# Design review of a minibinder against YdaF

The target is the putative ribosomal N-acetyltransferase YdaF from Bacillota.

Target sequence: MFYFQATDDIQLRVLELKNAKELYRLIDDNRLFLREWLPWVGSTTGVEVIKQFIKSSKKQMTDNNGFQAGIYYRGEIAGCIGLHSIDWSNRKTTIGYWLASDFQGKGIMTQSCKAIINYVIKDLGLNRVEIRAAELNSKSRAIAQRLGFTQEGICRQVEWLYDHYVDHVIYAVLSEEWKNQQ

Starting binder sequence: EEEVESMKSDDPDDLKEFQSILGSADDMSLEELVEKLKALFAKGKGVNRTMIQKDDVLTVKSATGNMIYEKR

The predicted pose of the binder on its target:
């Protein structure tokens, strides 16, 4: 099992096929909450969809193009965090994440992001970490702001979200900035 | 309990090979995994990691202690 020990209570466990059932159940139990900002929730129709996602994530890791992890709070799956890709030529990556409703407001996502950012900067030697969030997704934006990210711009109408377009705000932190905040 | 120290490397190709081995770890036996990691570390392609084998569990830790792999 490949994992990051973010805090005593929080593990980020790289997803494996044996996690598919528990992950699907978490998504299905939180469907209305998650679909507000996540376009893939509507097409998550069964455990097989999650198995395919996990297989793709294992290939992503084998290809050195990132990974996807389950966030475990006190042994319970609470959400996901991962890298969309790794650009090794430019030494940069983008973090994506979500957290189930019952796990909100406990600092879980902020600590999970810290662990991933530490890993990609300190262990992988990346220079730049991005977070992209829908403009009206105040909770996701607040995480980037608390972590000291710089807002760099807005991508207009970049994502189709079920029945409308949304804008994304681009946040980034550089390795020098991150190391100075510690 | 057995500890195998990794060789230090800043080479991105060493990081890629290490992560590729870990990404396939569930598809191999513990003995195969240990052999692949020892071969990587012996070539100087290892990352800054600590490898600990205790009973049927192989633990690989980053030098920062944040990243962990455990295989049973």
């Amino acid at each position: 099992m490949f994992y990051f020990q973010a805090t005593d209570d929080i593990q980020l466990r790289v997803l494996e096929l044996k996690n598919a059932k528990e992950l699907y159940r978490l998504i299905d139990d939180n469907r209305l909450f998650l679909r507000e900002w996540l376009p893939w929730v509507g097409s998550t129709t069964g455990v097989e969809v999650i198995k395919q996602f996990i297989k793709s994530s294992k290939k992503q890791m084998t290809d050195n193009n990132g990974f996807q992890a389950g966030i475990y709070y006190r042994g319970e799956i609470a959400g996901c965090i991962g890298l969309h890709s790794i650009d090794w030529s430019n030494r940069k990556t983008t973090i994506g994440y979500w957290l189930a409703s019952d796990f909100q407001g406990k600092g879980i996502m902020t600590q999970s992001c810290k662990a991933i950012i530490n890993y990609v900067i300190k262990d992988l030697g990346l220079n730049r970490v991005e977070i992209r969030a829908a403009e009206l997704n105040s909770k996701s934006r607040a995480i980037a702001q608390r972590l000291g990210f710089t807002q760099e711009g807005i991508c207009r109408q970049v994502e189709w979200l079920y029945d409308h377009y949304v804008d994304h705000v681009i946040y980034a932190v550089l390795s020098e900035e991150w190391k100075n905040q510690q | 309990e057995e500890e195998v120290e990794s060789m230090k490397s800043d080479d991105p190709d060493d990081l890629k090979e290490f992560q590729s081995i870990l990404g396939s770890a569930d598809d191999m036996s513990l003995e195969e995994l240990v052999e692949k990691l020892k071969a990587l570390f012996a070539k100087g392609k290892g990352v800054n990691r600590t490898m600990i084998q205790k009973d049927d569990v192989l633990t690989v830790k980053s030098a920062t202690g944040n990243m962990i792999y455990e295989k049973r």

Every structure and binding effect described here is predicted by computation rather than measured.

## The paired strand and the binder helix

The first mutant changes binder glutamate 3 to lysine, arginine 49 to phenylalanine, isoleucine 68 to threonine and glutamate 70 to isoleucine. It is predicted to be advantageous and becomes the parent sequence.

Phe49 rests against target Asp123, which the arginine only grazes. Binder positions 68 and 70 keep their backbone hydrogen bonds to target Tyr3 and Met1, although Ile70 gives up the glutamate's contacts with Tyr3. Binder position 3 stays out of steady contact, while binder Gln19 gains contacts with target Trp88 and Leu124. Better packing may explain the gain, but no single substitution can be credited.

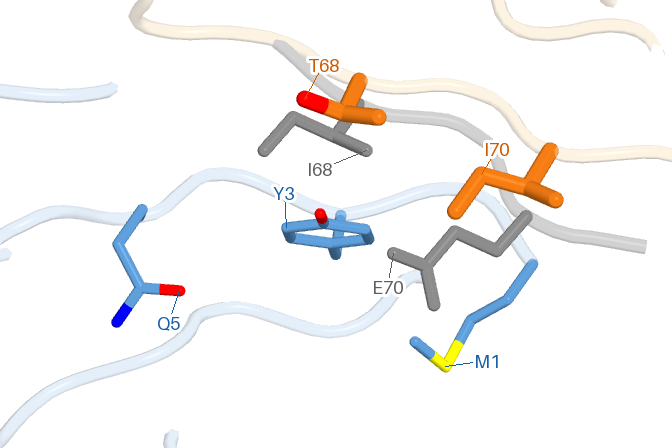
Binder isoleucine 68 to threonine and glutamate 70 to isoleucine, with old side chains in gray, new ones in orange and target Met1, Tyr3 and Gln5 in blue. In every panel, a dashed line is a polar contact in that particular model; some don't hold up in repeat predictions, and the text doesn't count them.

Changing binder glycine 23 to threonine, serine 24 to threonine, methionine 67 to tryptophan and threonine 68 to glycine is predicted to be severely damaging. No reliable bound structure emerges, so the cause is uncertain. Tryptophan may be too bulky for the methionine's place among target Phe2, Phe4 and Tyr119, and glycine may loosen the strand that pairs with target Tyr3.

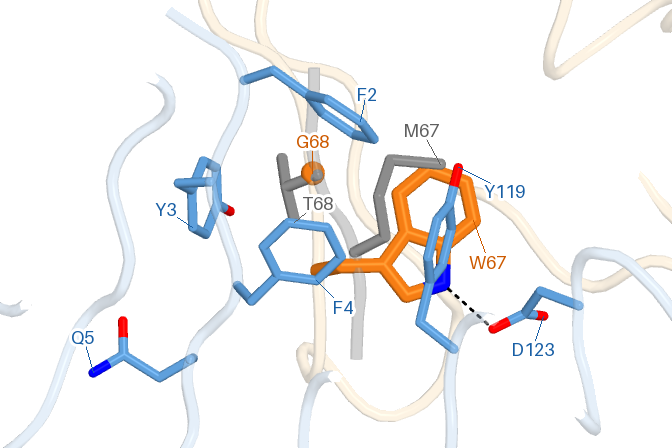
Binder methionine 67 to tryptophan and threonine 68 to glycine, with target Phe2, Tyr3, Phe4 and Tyr119.

The single substitution of binder lysine 16 to arginine is predicted to boost binding greatly, and it is carried forward. Both residues make a backbone hydrogen bond to target Asn64 and lie against target Trp88, so the contacts do not explain the gain. Arginine's flat, charged guanidinium group may simply suit the aromatic ring better.

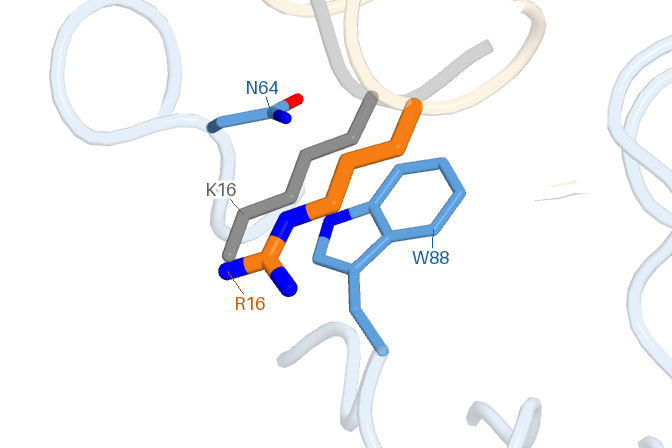
Binder lysine 16 to arginine, with target Asn64 and Trp88.

A mutant combining binder leucine 15 to phenylalanine, glutamine 19 to methionine, leucine 22 to asparagine and threonine 64 to glutamine is computed to be highly unfavorable. It cannot be placed on the target with confidence. In the parent sequence, Leu15 and Leu22 make hydrophobic contacts with target Leu124 and Phe2, and Gln19 and Thr64 hydrogen-bond to target Tyr119 and Asp123. Methionine lacks the glutamine's amide and asparagine is a poor partner for a phenyl ring, so several losses may add up.

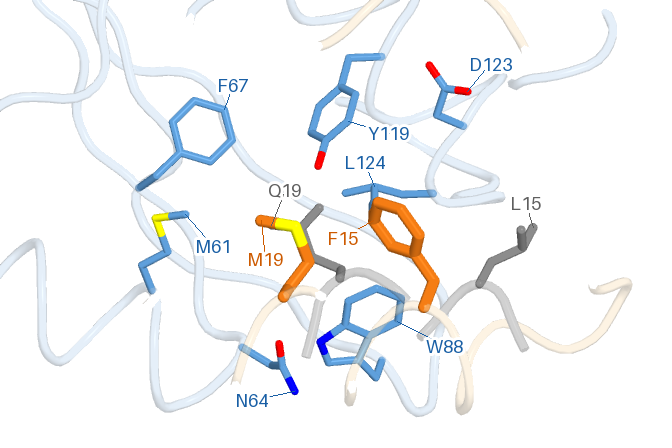
Binder glutamine 19 to methionine and leucine 15 to phenylalanine, with target Asn64, Trp88, Tyr119 and Leu124.

## Around target Lys122, Asp123 and the aromatic patch

Binder threonine 64 to serine is predicted to diminish binding sharply. The threonine sits in a loop, touching target Lys122 and hydrogen-bonding to Asp123. Serine keeps that bond and adds one through its backbone, but leaves Lys122 for target Asn118 and Tyr119. Threonine's methyl group may hold the loop in a position worth more than the added bond.

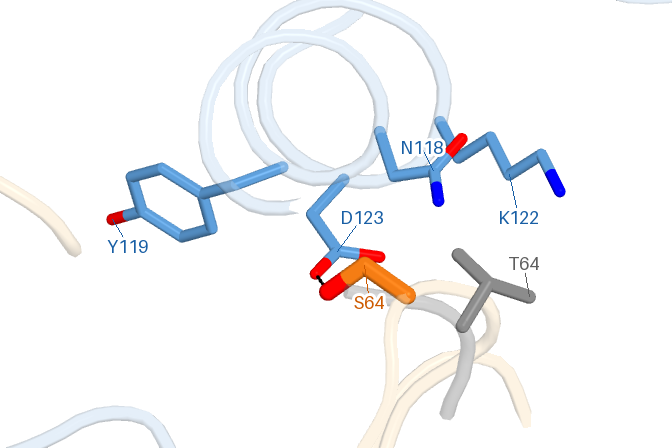
Binder threonine 64 to serine, with target Asn118, Tyr119, Lys122 and Asp123.

Together, binder threonine 64 to arginine and methionine 67 to tyrosine are predicted to be very damaging, and the model settles on no dependable complex. Arginine could in principle pair with target Asp123, but it is much longer than threonine and brings positive charge near target Lys122. A rigid tyrosine may also fit the target's Phe2, Phe4 and Tyr119 patch less well than a flexible methionine.

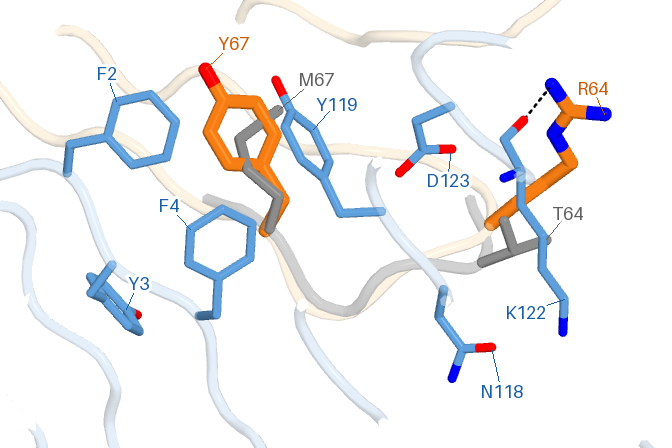
Binder methionine 67 to tyrosine and threonine 64 to arginine, with target Phe2, Phe4, Tyr119, Lys122 and Asp123.

The next mutant takes binder aspartate 13 to glutamate, glycine 23 to alanine, phenylalanine 49 to tyrosine and methionine 67 to phenylalanine. It is computed to be strongly unfavorable.

Phe67 still reaches the aromatic patch, and Ala23 meets target Met61. However, Glu13 lacks the aspartate's salt bridge to target Arg91, and Tyr49 loses contact with target Tyr119 and Asp123. Binder Gln19 also stops packing against target Trp88, Tyr119 and Leu124, which suggests a disturbance spreading beyond the substituted positions.

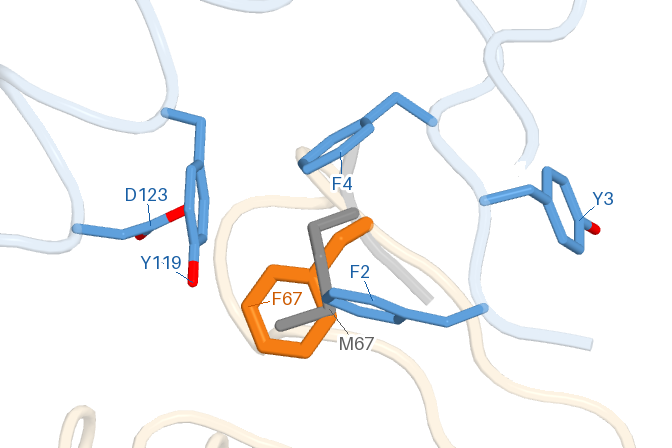
Binder methionine 67 to phenylalanine, with target Phe2, Phe4 and Tyr119.

## Target Met61, Thr62 and Tyr3

Pairing binder glycine 23 to alanine with threonine 68 to glutamate is predicted to diminish binding greatly. The contacts offer little explanation, since Ala23 gains packing against target Met61 and Glu68 adds a hydrogen bond to target Tyr3 while keeping the strand pairing. One possible cost is that binder Asp26 now lies near the similarly charged target Glu16. Glutamate also favors strands less than threonine does.

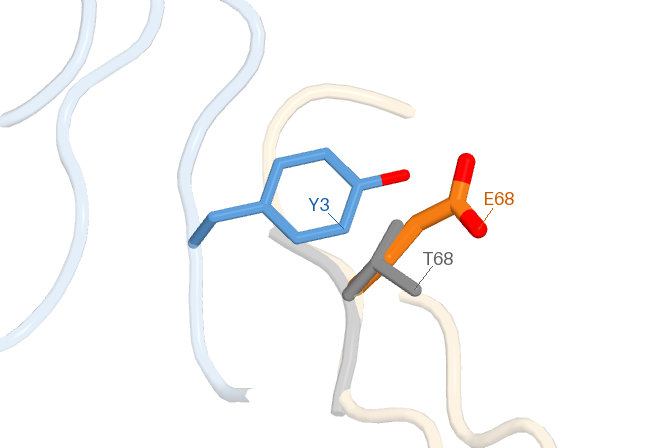
Binder threonine 68 to glutamate, with target Tyr3.

Binder aspartate 27 to tyrosine is predicted to be tolerated, with essentially no change, and the parent sequence stays as it is. From its loop, the tyrosine leans on target Thr62, which the aspartate hardly reaches. That extra contact appears to be worth little on its own.

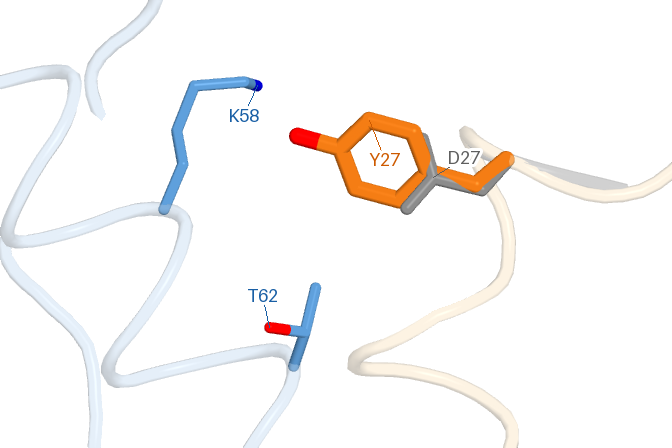
Binder aspartate 27 to tyrosine, with target Lys58 and Thr62.

With binder glycine 23 to alanine, phenylalanine 49 to tyrosine, threonine 64 to serine and threonine 68 to glutamate, the mutant is computed to be very unfavorable. Tyr49 and Ser64 add hydrogen bonds to target Asp123, Glu68 adds one to target Tyr3, and Ala23 touches target Met61. Yet binder position 49 loses target Tyr119, and position 64 loses target Lys122. The new polar contacts may not make up for the lost packing.

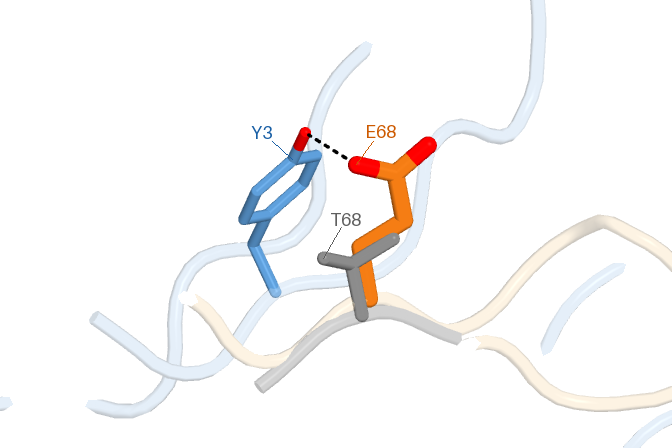
Binder threonine 68 to glutamate, shown beside target Tyr3.

Another mutant changes binder glycine 23 to leucine, threonine 64 to arginine, glycine 65 to aspartate and tyrosine 69 to arginine. This combination is predicted to be damaging.

Leu23 nestles among target Phe2, Met61 and Phe67, and Arg69 keeps the tyrosine's contact with Phe2. Meanwhile, binder positions 62, 64 and 65 all lose their hydrogen bonds to target Asp123, which the new Asp65 may repel. The predicted loss is milder than in the other mutants at position 64, perhaps because Leu23 compensates, although it is not tested alone.

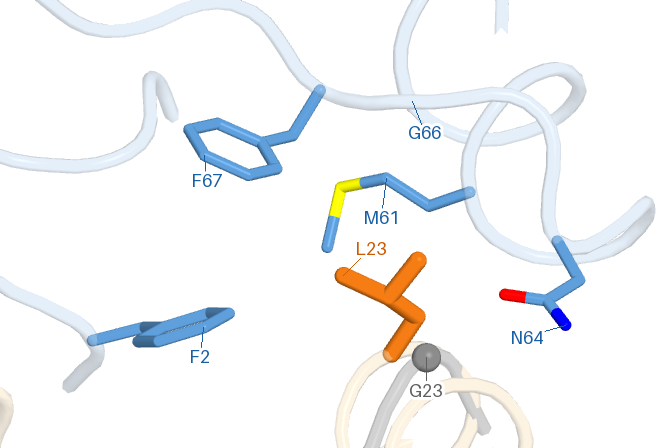
Binder glycine 23 to leucine, with target Phe2, Met61 and Phe67.

## Target Leu124 and Arg91

Binder leucine 15 to glutamate with serine 62 to leucine is predicted to diminish binding severely. No trustworthy binding mode is found, but each substitution reverses the chemistry of an existing contact. Glutamate puts a charge where Leu15 meets the hydrophobic target Leu124, and leucine removes the hydroxyl of Ser62, a hydrogen-bond partner of target Asp123. Either could be responsible.

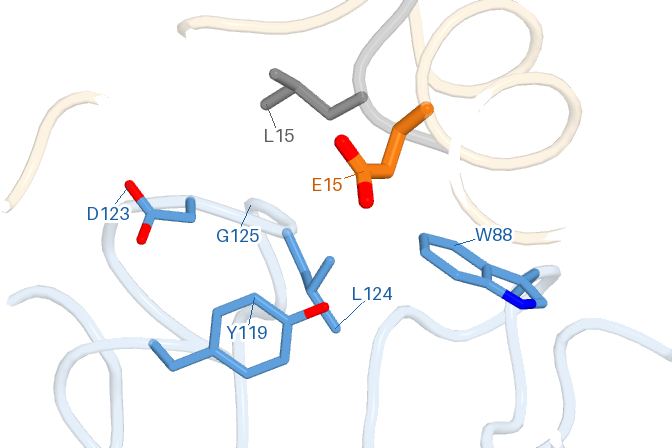
Binder leucine 15 to glutamate, with target Trp88, Tyr119, Asp123 and Leu124.

Taking binder proline 12 to threonine, leucine 15 to threonine, alanine 63 to valine and tyrosine 69 to proline is computed to be highly unfavorable. The bound arrangement is too uncertain to interpret. In the parent sequence, Pro12, Leu15 and Tyr69 contact target Arg91, Leu124 and Phe2 respectively, while Ala63 only brushes target Asp123. Thr15 offers less hydrophobic surface, and Pro69 may distort the paired strand.

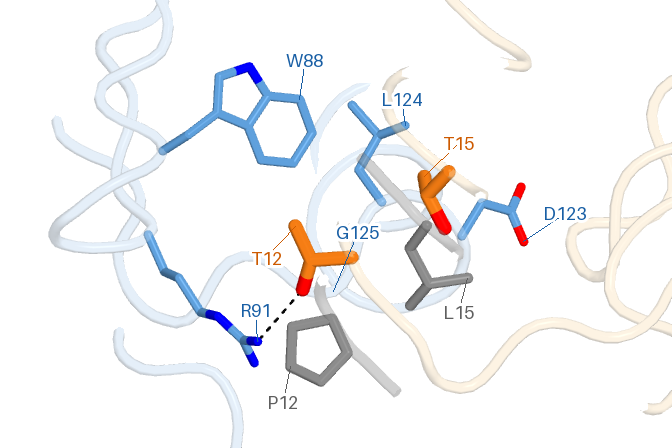
Binder leucine 15 to threonine and proline 12 to threonine, with target Trp88, Arg91 and Leu124.

## The target helices bearing Thr62 and Lys122

Combining binder serine 24 to methionine with aspartate 27 to tyrosine is predicted to be advantageous, and both substitutions enter the parent sequence. Met24, on the helix, and Tyr27 both settle against target Thr62, which their shorter predecessors scarcely touch. Because Tyr27 alone is neutral, the gain seems to need Met24, acting either by itself or with the tyrosine.

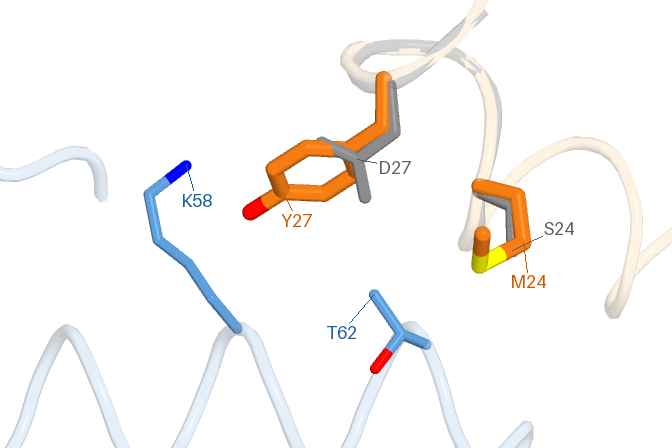
Binder aspartate 27 to tyrosine and serine 24 to methionine, with target Lys58 and Thr62.

On this parent sequence, binder aspartate 13 to glutamate with threonine 64 to serine is predicted to be strongly damaging. Position 13 now has no steady target contact with either side chain. Ser64 again trades target Lys122 for Asn118 and Tyr119. Despite some new contacts along the binder helix, Pro12 loses target Arg91 and Gln19 loses target Trp88 and Leu124. Given its earlier result alone, the serine is the likelier cause.

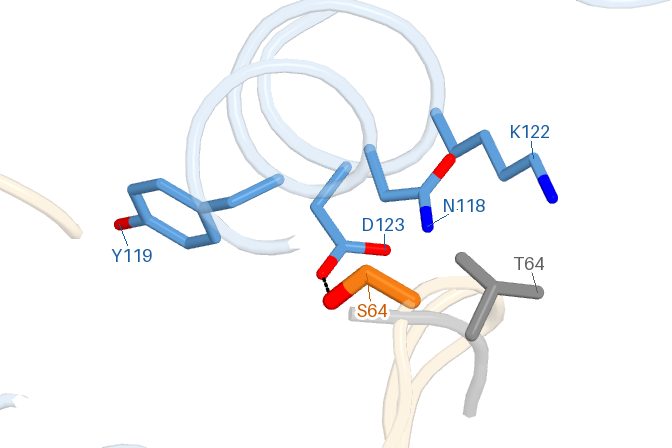
Binder threonine 64 to serine, shown among target Asn118, Tyr119, Lys122 and Asp123.

Made alone in the same parent sequence, binder threonine 64 to serine is computed to be very unfavorable. The hydrogen bond to target Asp123 survives, but packing moves from target Lys122 to Asn118 and Tyr119, and binder Asp26 approaches target Glu16. Removing one methyl group is thus enough for a large predicted loss without Glu13.

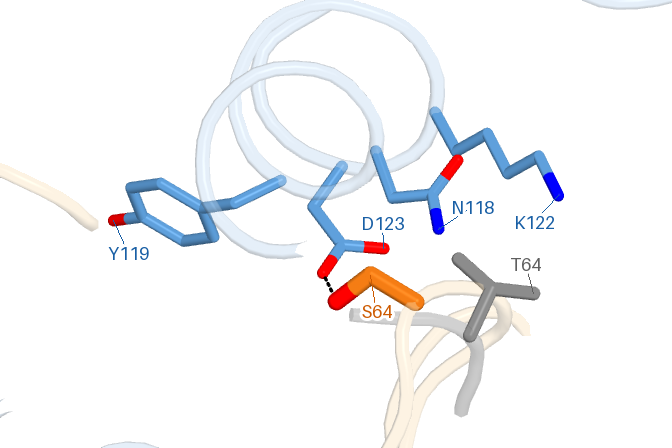
Binder threonine 64 to serine, next to target Asn118, Tyr119, Lys122 and Asp123.

## The whole interface

The best design carries binder Lys3, Arg16, Met24, Tyr27, Phe49, Thr68 and Ile70, and is computed to be far more favorable than the start.

Final binder sequence: EEKVESMKSDDPDDLREFQSILGMADYMSLEELVEKLKALFAKGKGVNFTMIQKDDVLTVKSATGNMTYIKR

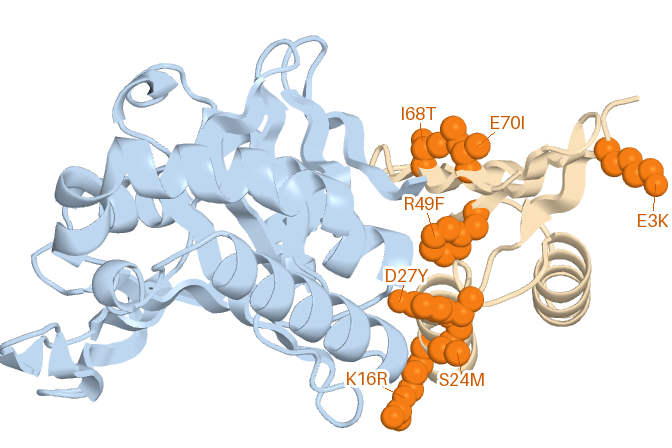
The final complex, with the target in pale blue, the binder in pale orange and side chains that differ from the start as orange spheres.

The predictions favor a binder whose backbone at positions 66, 68 and 70 pairs with target Gln5, Tyr3 and Met1. Between these, a flexible, hydrophobic Met67 lies against target Phe2, Phe4 and Tyr119, and Tyr69 covers target Met1 and Phe2.

On the binder helix, they favor arginine at 16 against target Trp88, the clearest gain from a single substitution. The best design also retains leucines at 15 and 22 for target Leu124 and Phe2, and the Gln19 amide for target Tyr119. Larger side chains, Met24 with Tyr27, appear to suit target Thr62.

Around target Asp123, the predictions favor small hydrogen-bonding residues, binder Ser62, Thr64 and Gly65, with Phe49 packed alongside. Threonine at 64 is the best-supported requirement, since even serine is predicted to be very damaging.

The remaining cautions come from combined substitutions and are less certain. The predictions argue against aromatic rings at binder position 67, glycine or proline in the paired strand, polar residues at 15, and trading packing for extra hydrogen bonds.